Side-chain swaps in a nanobody against a TIGR03085 family protein

Target, a TIGR03085 family protein from Mycobacteriales (possibly a single domain): MPWVRSFASLSEFFVHHEDVRRANRLGPRDDLTPALENALWRNVQRGSRFLSRRIDEVGLDIVWRGTQQRITVRTGDPVAELNGSPGELLLYLFGRQAAAQVAVSGPQAAVDAVRNARFGM

Starting nanobody, numbered sequentially like the target: EVQLVESGGGLVQPGGSLRLSCTASGMTSSLFIRGWYRQAPGNQRELAATIFDEKLTVYADSVKGRFTISRDKNTVYLQMNSLKPEDTAVYYCHLLRISEDEDDKQYWGQGTQVTVSS

This is the structural model for those sequences.
Amino acid sequence: MPWVRSFASLSEFFVHHEDVRRANRLGPRDDLTPALENALWRNVQRGSRFLSRRIDEVGLDIVWRGTQQRITVRTGDPVAELNGSPGELLLYLFGRQAAAQVAVSGPQAAVDAVRNARFGM
Amino acid sequence: EVQLVESGGGLVQPGGSLRLSCTASGMTSSLFIRGWYRQAPGNQRELAATIFDEKLTVYADSVKGRFTISRDKNTVYLQMNSLKPEDTAVYYCHLLRISEDEDDKQYWGQGTQVTVSS
């Protein structure tokens, strides 16, 4: 993957930094500040429709684990749910589905559609 | 508005050291990612190092173990040790301001020349 000429956004910075950490066998961070988590969540909200655009026939909801914050990213039937922390959700949406600790739930057809989709830019 | 002032570049022999400084003014109580990028003649601008707070750092592979990024208040530093001719470039201070209401915004310094030559 070619180097980014500059990090133009928090999302680019975070995903790159996590790619390096996960390549070094580190797990999800436990040291994110509330300000950073809120900023990552805003980026999940802003970017999730585009990053999930290859999902056509099923709906998709995204939930910040342990909160009441839920967004409907794609309408459809049946509906799958992604549940995780903002950083893990962002990592998942940027195509790092194997490394991200995100729970995928819902009717099997929706879960399969999400698992088979290519997320990301 | 954020303004960035760089210093510390110059001419040094291979194996030498330099310390770049970049002081930001006009910063608010926002989240910031700060860093150093470099551009050698004929090449595209590339990352050298970035830092978020004091723990979250990223280095280009070509500088790992030789360069150290750090910050103190409104100033970010790049300590460059064991310099090689390949490190010759204009070094740019970079600041990414993370906004709640708007797109994140980039700011760049004017650049400072680093030349590593016998």
């Amino acid at each position: 993957m070619p180097w980014v000429r500059s990090f133009a956004s928090l999302s680019e910075f975070f995903v790159h930094h996590e790619d390096v950490r996960r390549a070094n066998r580190l797990g999800p961070r436990d040291d994110l500040t509330p300000a950073l988590e809120n900023a990552l969540w805003r980026n999940v909200q802003r970017g999730s429709r585009f990053l999930s655009r290859r999902i056509d026939e099923v709906g998709l909801d995204i939930v910040w684990r342990g909160t009441q914050q839920r967004i409907t990213v794609r309408t459809g039937d049946p509906v799958a749910e992604l549940n995780g922390s903002p950083g893990e959700l962002l990592l998942y949406l940027f195509g790092r589905q194997a490394a991200a600790q995100v729970a995928v739930s819902g009717p099997q057809a929706a879960v399969d559609a999400v698992r088979n989709a290519r997320f990301g830019m | 508005e954020v303004q960035l002032v760089e210093s510390g570049g110059g001419l040094v022999q291979p194996g030498g050291s330099l310390r770049l400084s970049c002081t930001a003014s006009g910063m608010t109580s926002s989240l910031f990612i700060r860093g150093w990028y470099r551009q050698a003649p004929g090449n595209q601008r590339e990352l050298a190092a970035t830092i978020f707070d004091e723990k979250l750092t990223v280095y280009a592979d070509s500088v790992k173990g030789r360069f150290t990024i750090s910050r103190d208040k409104n100033t970010v530093y790049l300590q460059m040790n064991s310099l090689k001719p390949e490190d010759t470039a204009v070094y740019y201070c970079h600041l990414l301001r993370i906004s709640e209401d708007e797109d994140d915004k980039q700011y760049w310094g004017q650049g400072t020349q680093v030349t590593v030559s016998s």

All structures and binding effects here are model predictions, and experiments might show otherwise.

1. Within the binder, p.Asp104Leu greatly decreased predicted affinity relative to the starting design, the first baseline. In CDR3, Asp104 had rested against target Ser9 and hydrogen-bonded to the backbone of Leu10. Leucine's side chain cannot make that bond, which may explain why the variant had no reliable placement on the target.

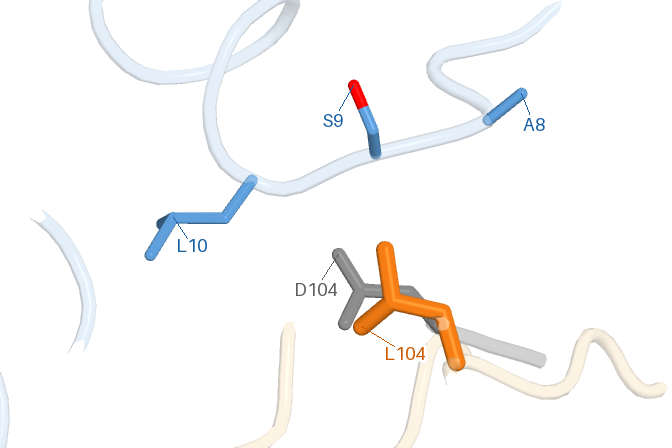
The p.Asp104Leu variant overlaid on the earlier pose near target Ala8, Ser9 and Leu10, with the old side chain gray, the new one orange and target residues blue. Dashes in these pictures mark polar contacts in a single prediction; some don't hold up in repeat predictions, and the text doesn't count them.

2. For p.Leu56Met, the prediction was enhanced binding. Leu56, in CDR2, had lain against target Phe13, His17 and Arg29. Methionine kept these contacts and also reached Leu36, suggesting that a longer, flexible, nonpolar chain fitted this surface better. This variant became the baseline.

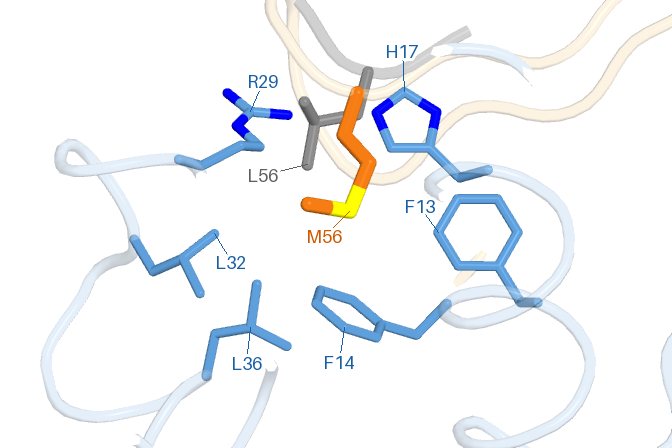
The p.Leu56Met swap among target Phe13, His17, Arg29 and Leu36.

3. Following p.Asp104Thr, the target was predicted to be bound far more weakly than by the baseline. The variant's position on the target was uncertain. Threonine can hydrogen-bond, but it is branched and uncharged, so it may have been a poor substitute for the carboxylate at the backbone of target Leu10.

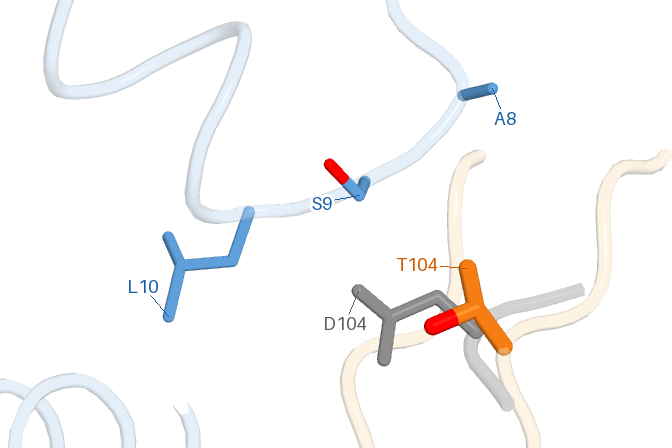
The p.Asp104Thr variant overlaid on the earlier pose beside target Ala8, Ser9 and Leu10.

4. Predicted binding strength for the variant combining p.Met56Arg, p.Val58Ile and p.Glu100Val was far below the baseline's. Met56 and Val58 in CDR2 had shared target Phe13 and His17, while Glu100 in CDR3 had met Arg42. No dependable complex emerged. Placing a positive charge near target Arg29 or removing a negative one near Arg42 could have hurt, but neither effect was isolated.

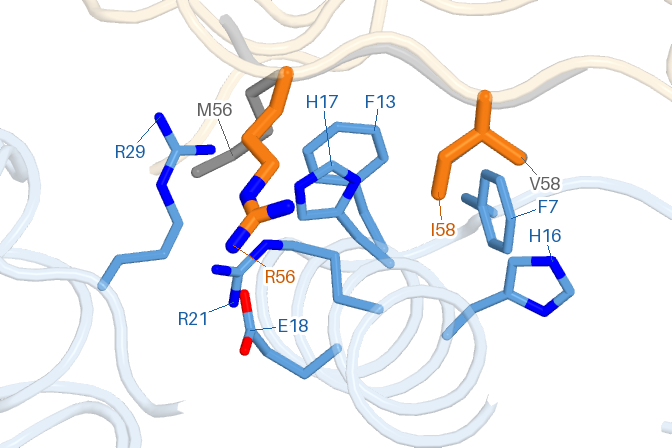
The p.Met56Arg and p.Val58Ile swaps overlaid on the earlier pose near target Phe13, His16, His17 and Arg29.

5. The swap p.Ile33Pro was expected to lower affinity sharply. Ile33, in CDR1, had made hydrophobic contact with target Leu10 and Phe13, and the proline variant could not be placed with confidence. Proline reaches less far, restricts the backbone and lacks an amide hydrogen, so it may have disturbed both this contact and the local fold.

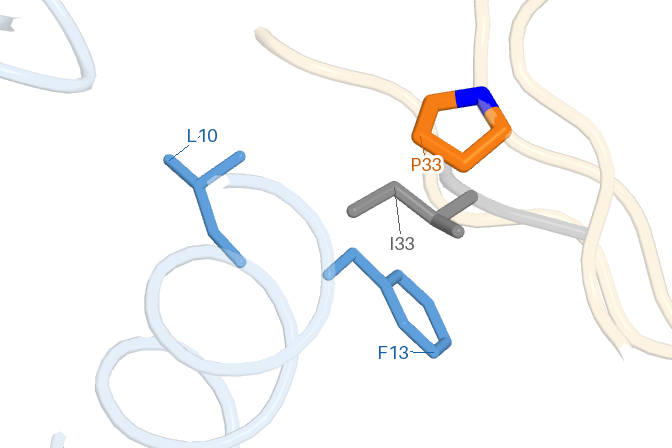
The p.Ile33Pro swap beside target Leu10 and Phe13.

6. Modelled binding under p.Ile98Leu was severely impaired. Ile98, in CDR3, had leaned on target Leu10, whereas the variant's binding geometry was unresolved. The two residues are equally large and similarly hydrophobic, so the position of the branch probably mattered.

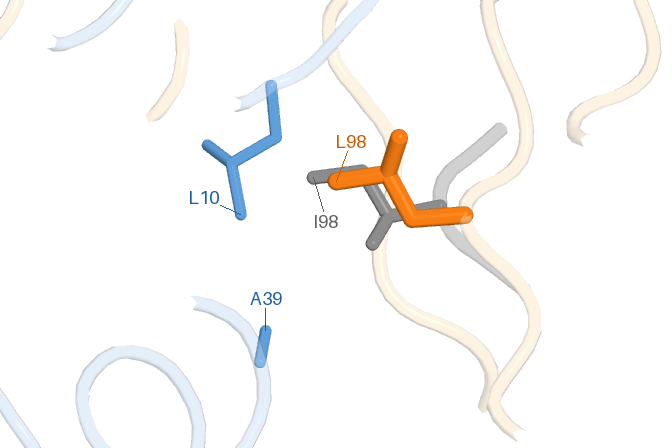
The p.Ile98Leu swap near target Leu10 and Ala39.

7. The p.Gln106Tyr swap greatly decreased the binder's predicted affinity. Gln106, in CDR3, had hydrogen-bonded to target Ser6 and touched Ala8. With tyrosine, no trustworthy arrangement was found, perhaps because a rigid ring was too bulky beside this target loop. The baseline still carried only p.Leu56Met.

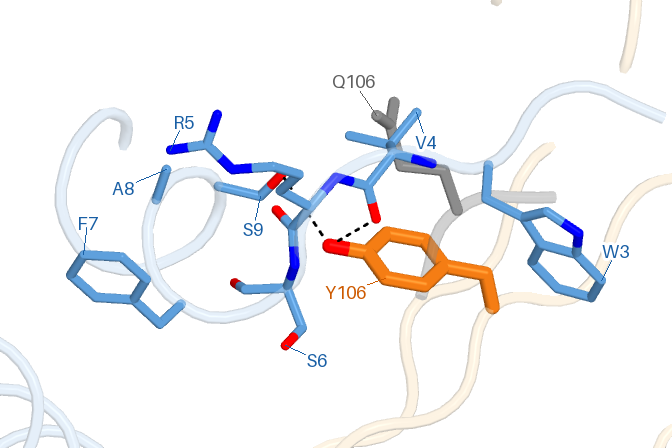
The p.Gln106Tyr swap along the target stretch from Trp3 to Ser9.

8. For p.Asp104Glu, the prediction was stronger binding. Glutamate gave up contact with target Ser9, kept the hydrogen bond to the Leu10 backbone and added one to Asn43. Its extra methylene apparently let the carboxylate bridge the two sites. Binder Glu100 and the backbone of Glu102 also gained hydrogen bonds to target Asn38 and Arg42, respectively. Elsewhere, binder Gln44 lost target Trp3, Met56 lost Leu36, and the Thr57 backbone lost its bond to His17. The swap joined the baseline.

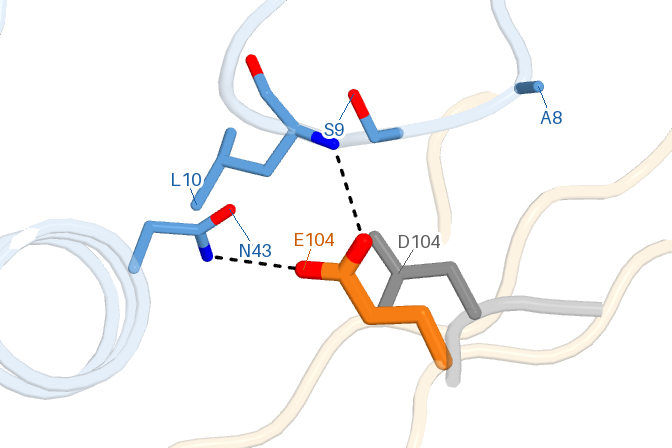
The p.Asp104Glu swap with target Ala8, Ser9, Leu10 and Asn43.

9. Following p.Ser30Asp, p.Val58Ile and p.Gln106Glu together, the target was predicted to be bound better than by the baseline. Position 30 in CDR1 made no lasting contact before or after. Ile58 covered the same target residues as valine had: Phe7, Phe13, His16 and His17. Glu106 kept target Ala8 and restored the Ser6 hydrogen bond, which glutamine lacked in the current baseline. Binder Glu100 moved from target Asn38 to Arg42, and Glu102 lost its bond to Arg42. No single swap could be credited, and all three were carried forward.

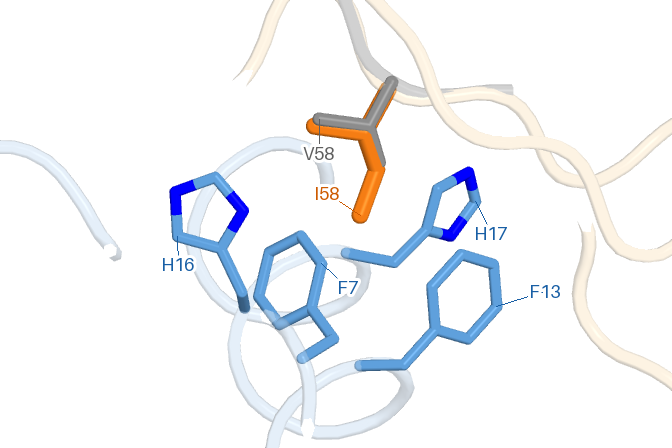
The p.Val58Ile swap against target Phe7, Phe13, His16 and His17.

10. Predicted binding strength for p.Ile98Leu, now made on the updated baseline, was far lower. This time leucine was seen touching target Leu10, just as isoleucine had, so the contacts did not explain the loss. The repeated result suggested that isoleucine's shape, or its influence on CDR3 conformation, was important.

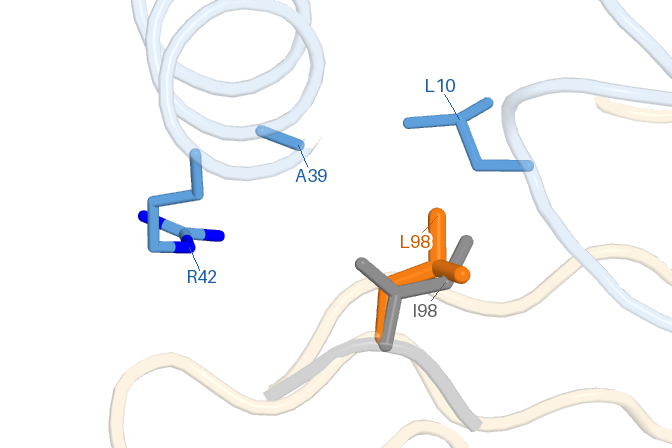
The p.Ile98Leu swap with target Leu10, Ala39 and Arg42.

11. The swap p.Ile33Leu was expected to leave affinity roughly intact. Leucine stayed against target Phe13 but no longer reached Leu10. Taken with the proline variant, this suggested that position 33 accepted some change in aliphatic shape, provided the backbone was undisturbed and Phe13 remained covered. The baseline kept isoleucine.

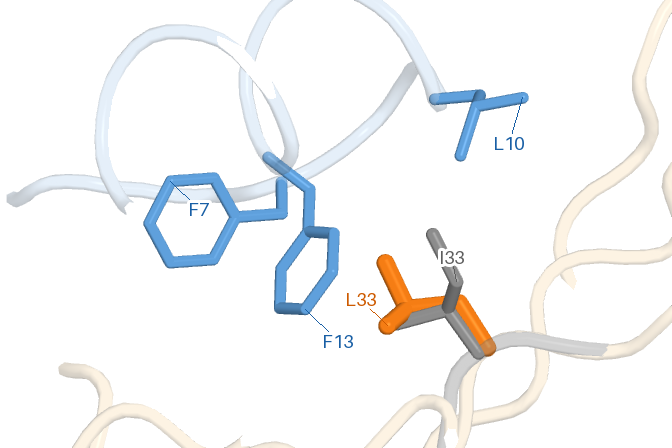
The p.Ile33Leu swap near target Phe7, Leu10 and Phe13.

12. Modelled binding under p.Thr57Ser, p.Ser99Asp and p.Glu100Tyr was heavily impaired. Position 57 only grazed target His17 in either form. In CDR3, Ser99 had brushed target Arg42 and Arg46, and Asp99 now bonded to Arg42 through its backbone. Tyr100 did likewise, but lay against target Asn38 and Ala39, whereas glutamate had rested on Arg42. Binder Asp103 also gained a salt bridge to target Arg46. These added contacts did not account for the decline, and the responsible swap remained unknown.

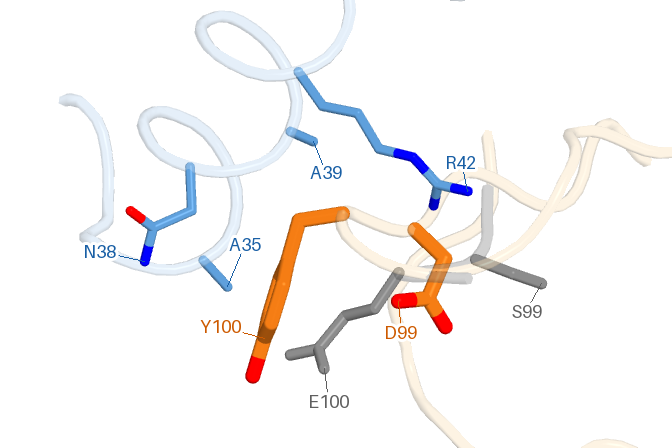
The p.Glu100Tyr and p.Ser99Asp swaps beside target Ala35, Asn38, Ala39 and Arg42.

13. Together, p.Phe52Leu, p.Lys55Asn and p.Glu104Asp decreased the binder's predicted affinity. In CDR2, Leu52 kept phenylalanine's contacts with target Phe13 and Leu36, while Asn55 traded lysine's salt bridge to target Asp31 for a backbone hydrogen bond to Arg29. Asp104 retained the bond to target Leu10 and regained Ser9, but lost Asn43. Binder Leu31 newly touched target Leu36. Shortening residue 104 plausibly contributed, given variant 8, though the other swaps may also have mattered.

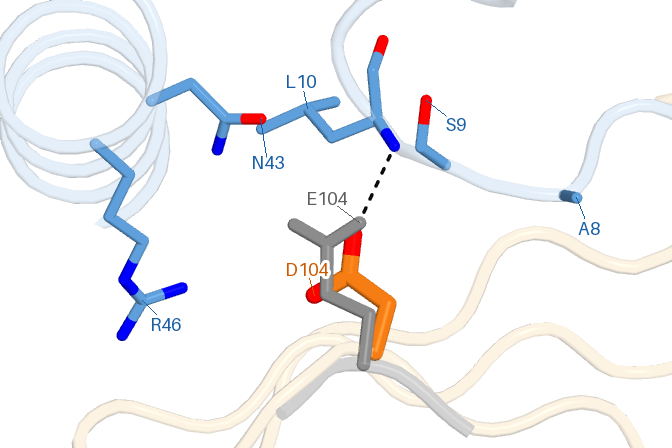
The p.Glu104Asp swap with target Ser9, Leu10, Asn43 and Arg46.

14. For p.Leu96Phe, the prediction was greatly reduced binding. Leu96, in CDR3, had sat against the small target residues Ala8 and Ser9. The variant found no convincing fit, possibly because the target backbone lay too close to admit an aromatic ring.

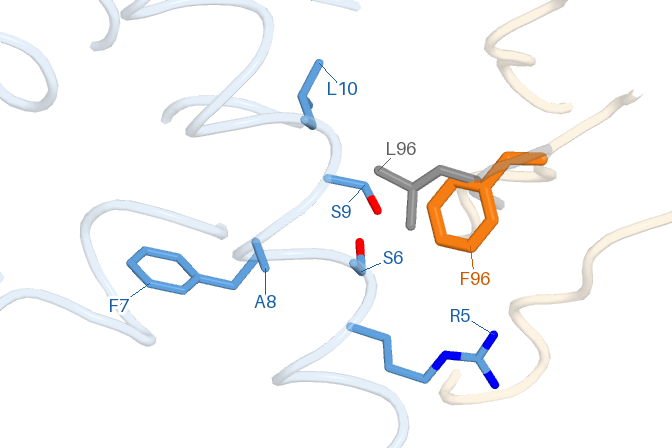
The p.Leu96Phe swap beside the target stretch from Arg5 to Leu10.

15. Following p.Phe52Leu, p.Asp53Leu and p.Glu100Val, the target was predicted to be bound far less well. Binder Phe52 had contacted target Phe13 and Leu36, Glu100 had contacted Arg42, and Asp53 in CDR2 had lacked a consistent partner. The variant's orientation on the target was left in doubt. Every variant replacing Glu100 had now fared badly, hinting that an acid suited the site near Arg42, but other swaps had always accompanied that change.

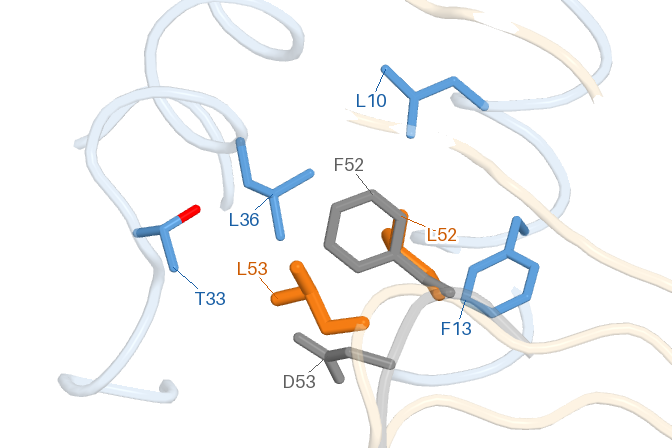
The p.Phe52Leu and p.Asp53Leu swaps near target Leu10, Phe13, Thr33 and Leu36.

16. Predicted binding strength for p.Thr50Met was lower than for the baseline. Thr50, in CDR2, had touched target Phe7, whereas methionine met Phe13 instead. Binder Glu104 gained contact with target Ser9, and Glu106 lost Ala8. The longer chain may have nudged the target loop away from its preferred seat.

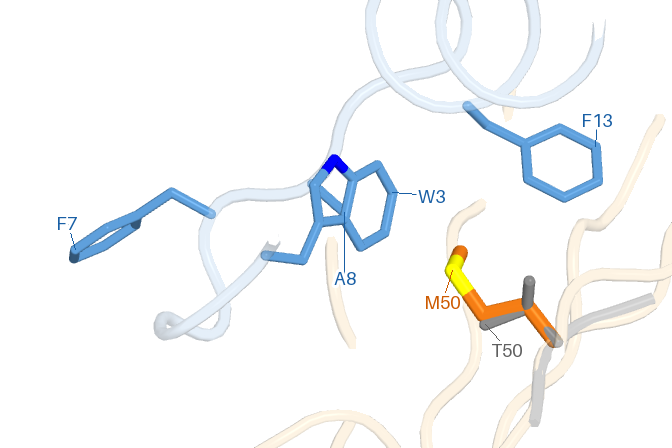
The p.Thr50Met swap among target Trp3, Phe7, Ala8 and Phe13.

17. The swap p.Glu104Ser was expected to lower affinity steeply. Serine only skimmed target Ala8, Ser9 and Leu10, and the hydrogen bonds to the Leu10 backbone and Asn43 disappeared. As with leucine and threonine, the missing carboxylate was the likely cause.

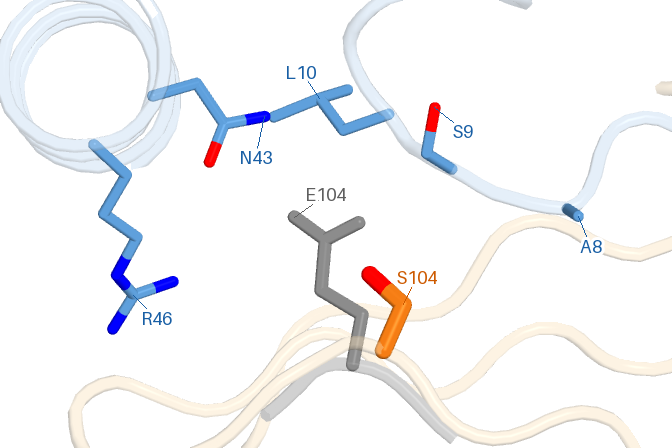
The p.Glu104Ser swap near target Ala8, Ser9, Leu10 and Asn43.

The best design was variant 9, which carried p.Ser30Asp, p.Leu56Met, p.Val58Ile, p.Asp104Glu and p.Gln106Glu. It was predicted to bind far better than the starting nanobody, through a confidently modelled interface.

Final sequence: EVQLVESGGGLVQPGGSLRLSCTASGMTSDLFIRGWYRQAPGNQRELAATIFDEKMTIYADSVKGRFTISRDKNTVYLQMNSLKPEDTAVYYCHLLRISEDEDEKEYWGQGTQVTVSS

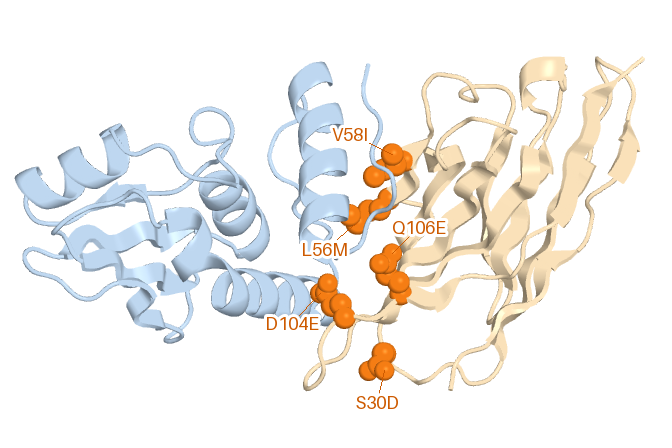
The whole final complex, with the target pale blue, the binder pale orange and side chains that differ from the start as orange spheres.

The predictions favored hydrophobic cover for the target surface around Phe7, Leu10, Phe13, His17 and Leu36. Binder Ile33, Phe52, Met56, Ile58 and Ile98 supplied much of it. Methionine was preferred to leucine at 56, isoleucine was strongly preferred to leucine at 98, and either served at 33.

The clearest polar preference was a carboxylate at binder position 104, ideally glutamate, which reached both the target Leu10 backbone and Asn43. Binder Glu106 bonded to target Ser6, Lys55 paired with Asp31, and Glu100 lay against Arg42, although none of these was tested alone for its contribution. Framework Tyr37 and Leu47, never varied, held the target's N-terminal loop around Phe7.

The predictions disfavored extra bulk along that loop, whether methionine at binder position 50, phenylalanine at 96 or tyrosine at 106. They also argued against proline at 33, against the uncharged residues tried at 104 and, less certainly, against replacing Glu100.